Redesigning a nanobody against a YtzH-like protein

The target is a YtzH-like protein from Bacillaceae, possibly a single domain of it, and the starting binder is a 122-residue nanobody. All structures and binding effects here are computed estimates that experiments would have to confirm.

Target sequence: MPLTTKDQMNVLYDLLTEHAEECCGSVSEYQQIQRLARSLLSKKAINNDDFLQVLPQIYDYGRDGEVSNNDSNYVTSNQDQLNEWINSIQNSNY

Starting design: QVQLQESGGGLVQAGGSLRLSCAKSGRYVFSREMGWFRQAPGKEREFVAAIEPINNDTNYADSVKGRFTILRDKGMNTAYLQMNSLEPEDTAVYYCAAIYIRYSKGTKKVFWGQGTQVTVSS

In silico complex, binder last:
Amino acid sequence: MPLTTKDQMNVLYDLLTEHAEECCGSVSEYQQIQRLARSLLSKKAINNDDFLQVLPQIYDYGRDGEVSNNDSNYVTSNQDQLNEWINSIQNSNY
Amino acid sequence: QVQLQESGGGLVQAGGSLRLSCAKSGRYVFSREMGWFRQAPGKEREFVAAIEPINNDTNYADSVKGRFTILRDKGMNTAYLQMNSLEPEDTAVYYCAAIYIRYSKGTKKVFWGQGTQVTVSS
Repeated sequence: MPLTTKDQMNVLYDLLTEHAEECCGSVSEYQQIQRLARSLLSKKAINNDDFLQVLPQIYDYGRDGEVSNNDSNYVTSNQDQLNEWINSIQNSNY
Repeated sequence: QVQLQESGGGLVQAGGSLRLSCAKSGRYVFSREMGWFRQAPGKEREFVAAIEPINNDTNYADSVKGRFTILRDKGMNTAYLQMNSLEPEDTAVYYCAAIYIRYSKGTKKVFWGQGTQVTVSS
């Protein structure tokens, strides 16, 4: 039975919006972003090409954030990209 | 810095229709839901309708089911409330709300508009 894509999309959306709103992330949140992006890339139910193209960028955001040594400027420097990724999730129509 | 601006309110006769609009502006506002609430004089604010962006799931108060429809644009920057078969008891200030989930805290944050008056005359 396939895993629910909606739950993963909601969690990813909530994590990215919290980063954009609160300007800070944790190592565990960056790790979860990576896991969610990888899992969503493997899901056959996602067929929105624009969203599939941003998932690798979201994965890289999580990986680079994980190794950022808890630099709060890391999230702030990604604000424009966070906004773009969040909008892509909202427009994925899944 | 989230701002919600409602429009489309006004005076209408019973049986008539209105469409309310709510536009989000400002930075870093990424709602999990958008919705409408209303408050009649002397009453508490009550839920009317909500829509989720990811699945376009909708939910309505029983008192408006079949008469009101909530819609959104693709970016979830604007929500609409189509109100048909209006009754005098629909008279209220209608507020737009945008709902944000605080995942790390397991709580939610609600942003409110200023409200738009809808008056239904008999």

Residues are numbered sequentially along each chain, not by an antibody scheme. The nanobody sits on a mostly helical surface. Its CDR1 loop lies across the target's Y13, T17 and I86, CDR2 reaches K6 and M9, and CDR3 meets the acidic D14, E18 and E22. Each round edits the nanobody in the best design so far.

The first round is I54V+N55A+Y100F. In CDR2, I54 rests on the target's M9, N10 and I89, and N55 grazes K6 and Y94. In CDR3, Y100 lies against the target's E21. The variant is predicted to bind more strongly than the start, and all three edits are kept. V54 touches M9, N10 and Y94, A55 settles on Y94, and F100 makes no lasting contact. The nanobody's F30 backbone and R102 gain polar links to E21, though its Y103 loses a hydrogen bond to Q32. The loops may sit better, but no single edit can take the credit.

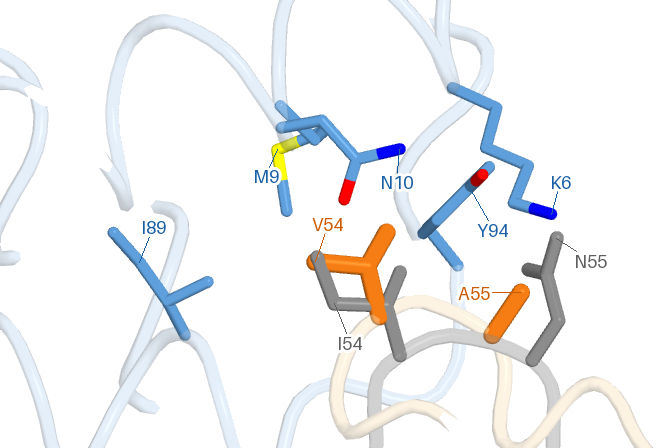
I54V and N55A near the target's M9, N10 and Y94, with old side chains gray, new ones orange and target residues blue. Here and below, any dashes link polar atoms that lie close in one sampled model; the description keeps to bonds found in a majority of the models.

Next comes F30I in CDR1. The phenylalanine packs against the target's T17, E21, N83 and I86, and its backbone hydrogen-bonds to E21. The predicted effect on affinity is strongly detrimental, and no reliable pose emerges. Isoleucine is also hydrophobic, but its shorter, branched shape probably cannot cover the same patch as a flat ring.

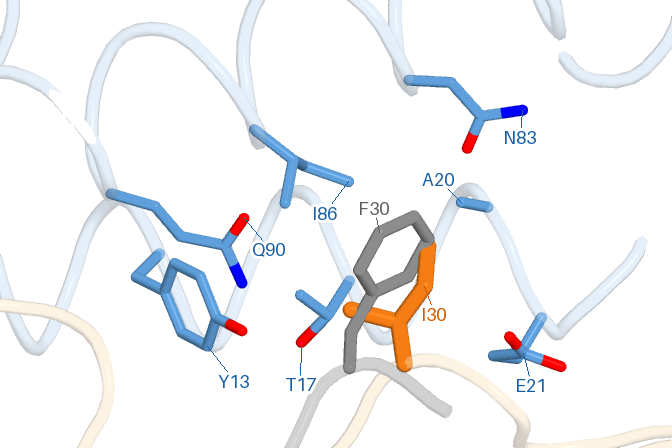
F30I beside the target's T17, E21, N83 and I86.

R102G changes a CDR3 arginine that lies on the target's E18 and forms salt bridges with E21 and E22. The modelled interface is much less stable. Glycine only brushes E18, and new CDR1 hydrogen bonds to E21 do not compensate. This acidic cluster seems to need its positive partner, and glycine may also loosen the loop.

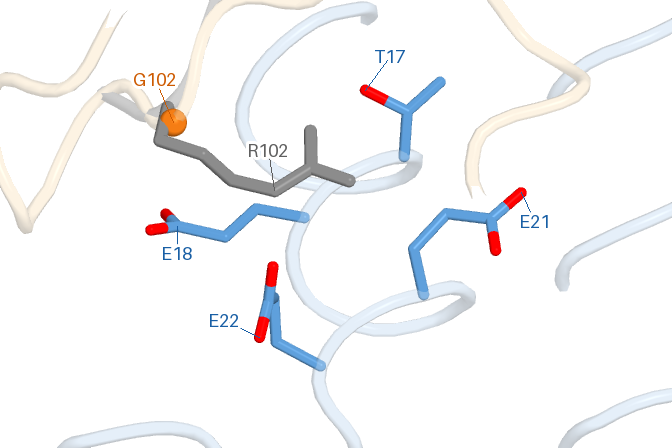
R102G near the target's E18, E21 and E22.

E33A replaces a CDR1 glutamate that has no steady contact with the target. This variant is predicted to bind more strongly and becomes the best design so far. Alanine makes no steady contact either, and the nanobody's V54 slips off Y94, so the contacts do not explain the gain. Removing a negative charge may help against such an acidic surface.

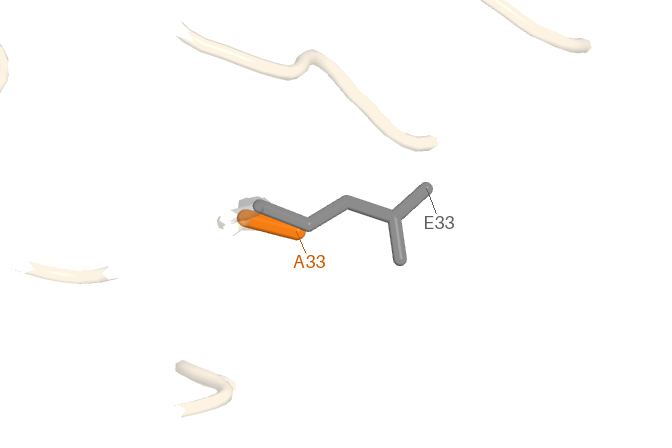
E33A, with no target residue close enough to draw.

F30D+S31R+D57E alters the F30 ring, the neighboring S31, whose backbone hydrogen-bonds to the target's Y13, and CDR2's D57, which pairs with the target's K6. The expected effect on affinity is severely detrimental, with no dependable pose. Given F30I, losing the ring could be enough, but the three edits cannot be separated.

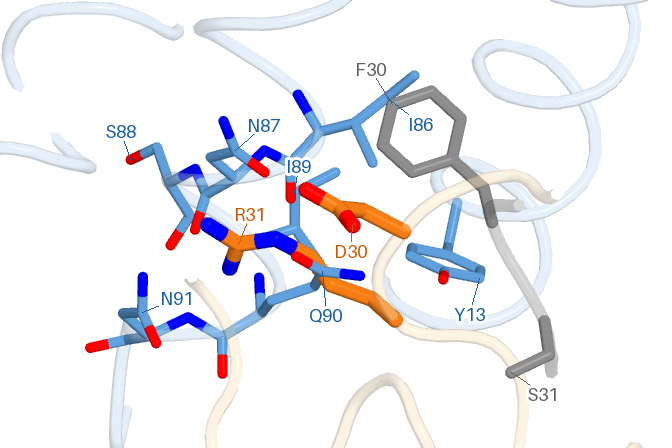
F30D and S31R laid onto the earlier design's pose, near the target's Y13, I86 and Q90.

S104Y swaps a CDR3 serine that hydrogen-bonds to the target's E18 through both backbone and side chain. The predicted interface is less stable. Tyrosine reaches the target's L15, S28, E29 and Q32 but gives up those bonds. The nanobody's Y103 also loses its hold on L15 and E18, and its E52 parts from K6. The bulky ring probably displaces the loop.

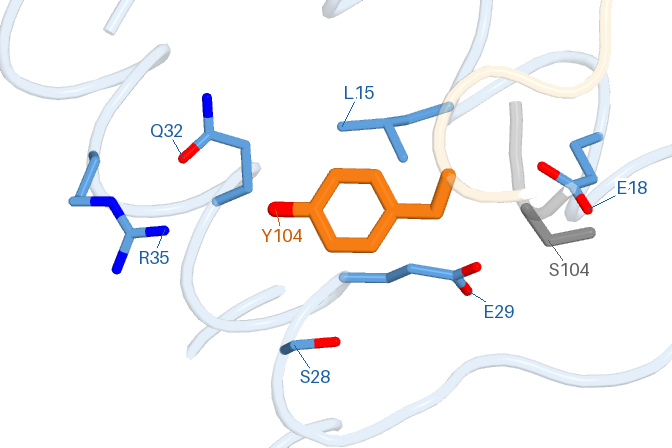
S104Y among the target's L15, E18, E29 and Q32.

Y28R edits a CDR1 tyrosine that now leans on the target's E21 and hydrogen-bonds to E22. The variant is expected to bind about as strongly as the best design so far, and is not kept. Arginine only skims E21 and forms no salt bridge, which suggests this position contributes little.

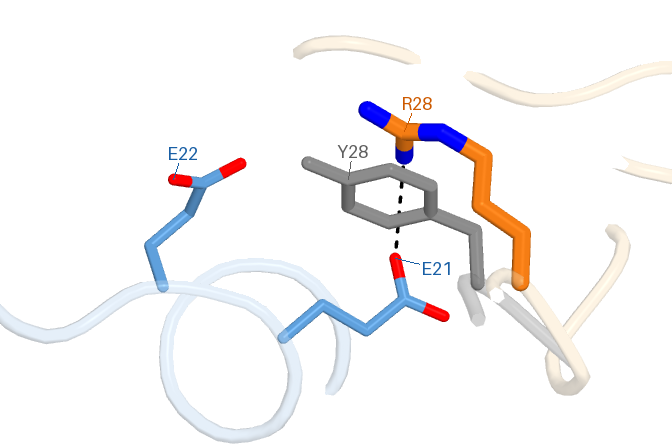
Y28R beside the target's E21 and E22.

R32V replaces a CDR1 arginine that packs against and hydrogen-bonds to the target's N10 while forming a salt bridge with D14. The computed effect on affinity is sharply detrimental, and the variant finds no convincing pose. Valine is short and uncharged, so it can supply neither polar interaction.

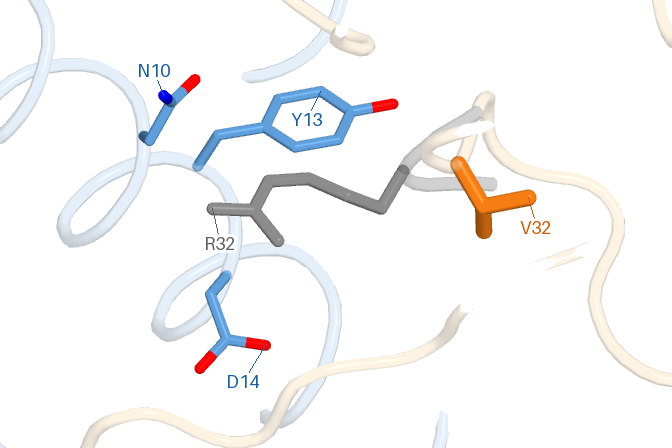
R32V facing the target's N10, Y13 and D14.

R32Y puts an aromatic ring in place of the same link to N10 and D14. The modelled interface is far less stable, again without a trustworthy pose. Tyrosine offers size and a hydroxyl, so the missing positive charge is a likely culprit.

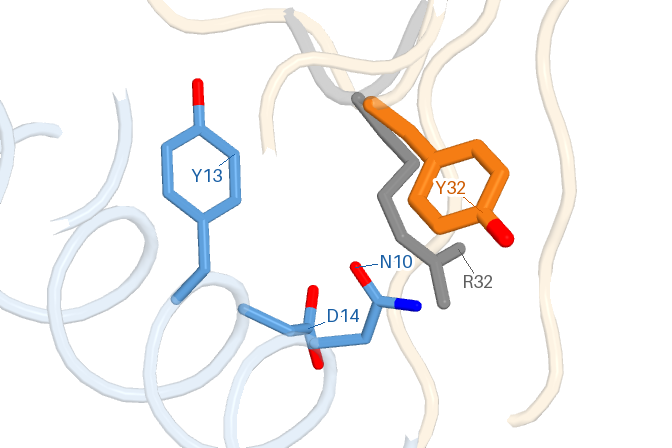
R32Y near the target's N10, Y13 and D14.

A33E+V54I+A55N restores three starting residues. Beforehand, A33 has no steady contact, V54 touches the target's M9, N10 and Y13, and A55 rests on Y94. The variant is predicted to bind less strongly, so the reversions are dropped. Yet I54 adds contacts with I89 and Y94, and N55 hydrogen-bonds to Y94. More contacts need not make a better design. The returning glutamate could account for the loss, though the CDR2 edits may share in it.

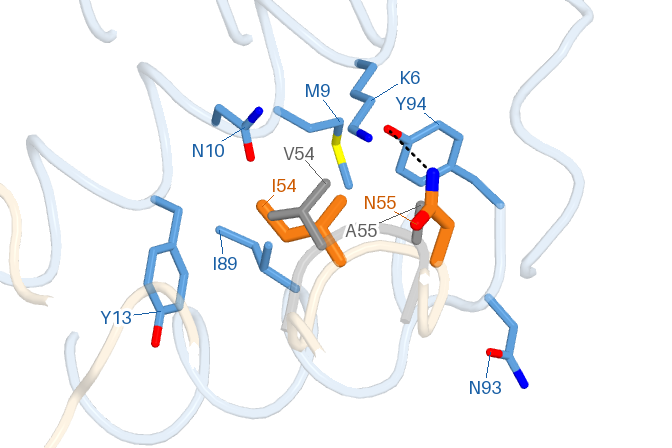
V54I and A55N near the target's M9, Y13, I89 and Y94.

R32L tries leucine in place of the arginine that holds the target's N10 and D14. The predicted effect on affinity is heavily detrimental, and no pose can be assigned with confidence. With valine, tyrosine and leucine faring alike, the site appears to depend on arginine's charge and hydrogen bonding.

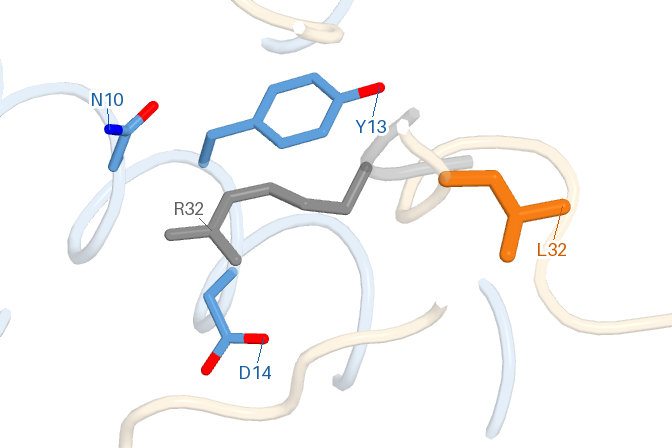
R32L alongside the target's N10, Y13 and D14.

V54K changes the CDR2 valine tucked against the target's M9, N10 and Y13. The computed interface is much less stable, with no reliable pose. Valine and isoleucine both fit this largely nonpolar spot, whereas a long, charged lysine is probably hard to accommodate.

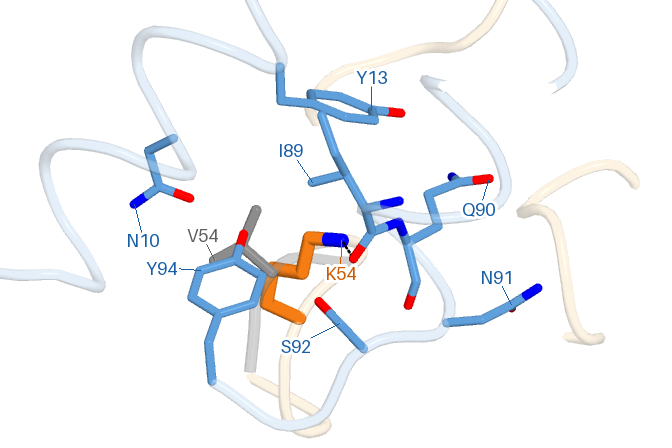
V54K near the target's N10, Y13, I89 and Y94.

V29R edits a CDR1 valine whose backbone hydrogen-bonds to the target's E21. The variant is predicted to bind more strongly, and the edit is carried forward. Arginine keeps that bond and adds no steady contact, so the reason is unclear. Longer-range attraction to the target's glutamates is possible, although the same charge at position 28 brings no gain.

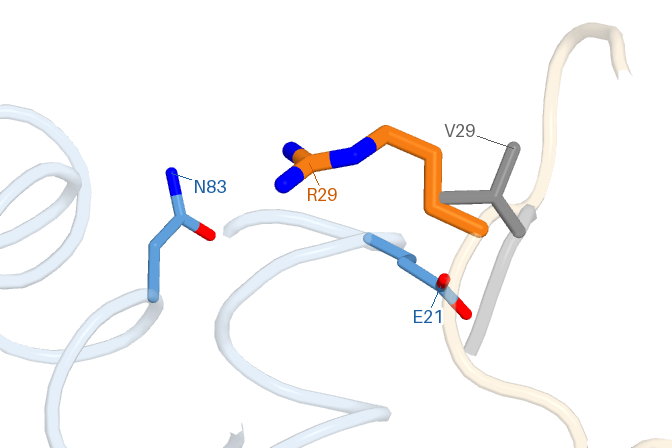
V29R beside the target's E21 and N83.

F30S+S31A+N56S changes the ring on the target's T17, E21, N83 and I86, the serine bonded to Y13, and a CDR2 asparagine that grazes N93. The expected effect on affinity is strongly detrimental. S30 barely reaches its surroundings, A31 keeps the backbone bond, and S56 has no steady contact. The nanobody's R27 loses its links to E21 and E22, and R32 its hydrogen bond to N10. Losing the ring probably unsettles CDR1, though the other edits may contribute.

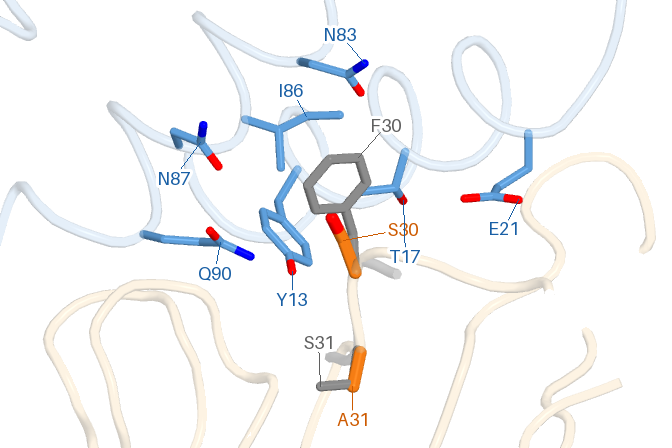
F30S and S31A near the target's Y13, T17, E21 and I86.

S104T adds a methyl group to the serine bonded to the target's E18. The modelled interface is about as stable as before, so serine stays. Threonine preserves the hydrogen bonds and packs against E18 and E29, while the nanobody's R27 loses its salt bridge to E22. Unlike tyrosine, a small hydroxyl-bearing side chain seems to leave the loop in place.

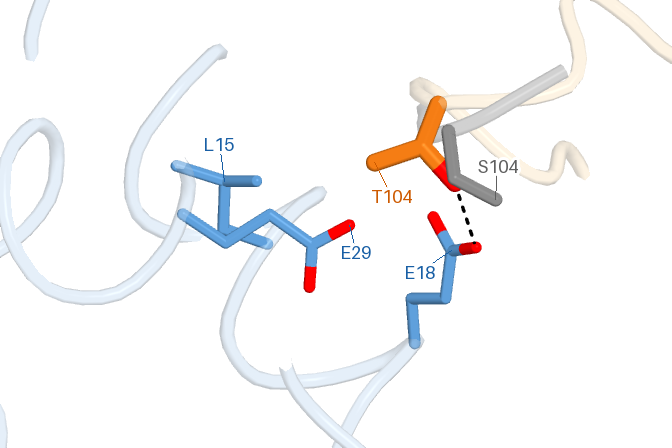
S104T near the target's L15, E18 and E29.

D57H replaces the CDR2 aspartate that packs against the target's K6 and forms a salt bridge with it. The variant is expected to bind about as strongly, and is set aside. Histidine keeps the packing without the bridge, suggesting that this charge pair is dispensable.

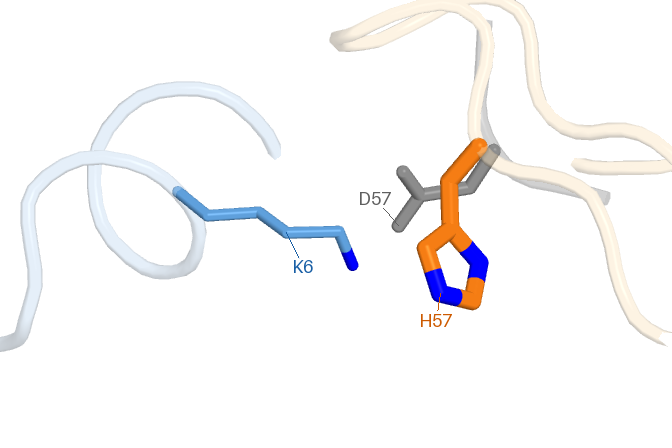
D57H next to the target's K6.

The best design overall carries V29R+E33A+I54V+N55A+Y100F. It is predicted to bind far better than the start, with a confidently modelled interface.

Final design: QVQLQESGGGLVQAGGSLRLSCAKSGRYRFSRAMGWFRQAPGKEREFVAAIEPVANDTNYADSVKGRFTILRDKGMNTAYLQMNSLEPEDTAVYYCAAIFIRYSKGTKKVFWGQGTQVTVSS

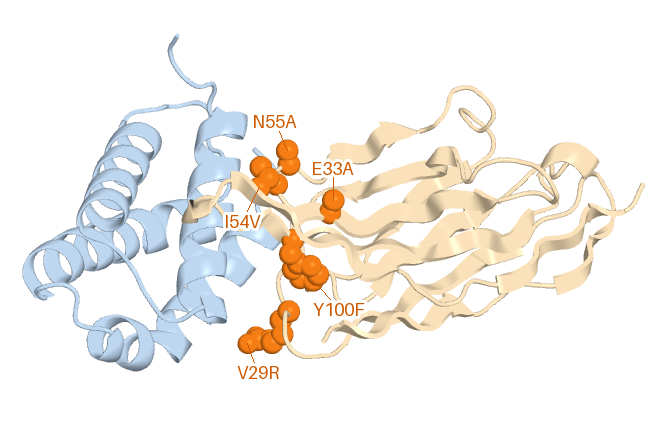
The final complex, with the target pale blue, the nanobody pale orange and side chains that differ from the start as orange spheres.

The predictions favor a binder with arginine at 32 for the target's N10 and D14, arginine at 102 for E21 and E22, and phenylalanine at 30 across T17, N83 and I86. They also favor a compact hydrophobic residue at 54 and serine or threonine at 104 to hold E18. Arginine at 29 and alanine at 33 help, perhaps through overall charge, while positions 28 and 57 tolerate the changes tried. They argue against removing the F30 ring, neutralizing R32 or R102, placing lysine at 54, or crowding 104 with a large ring.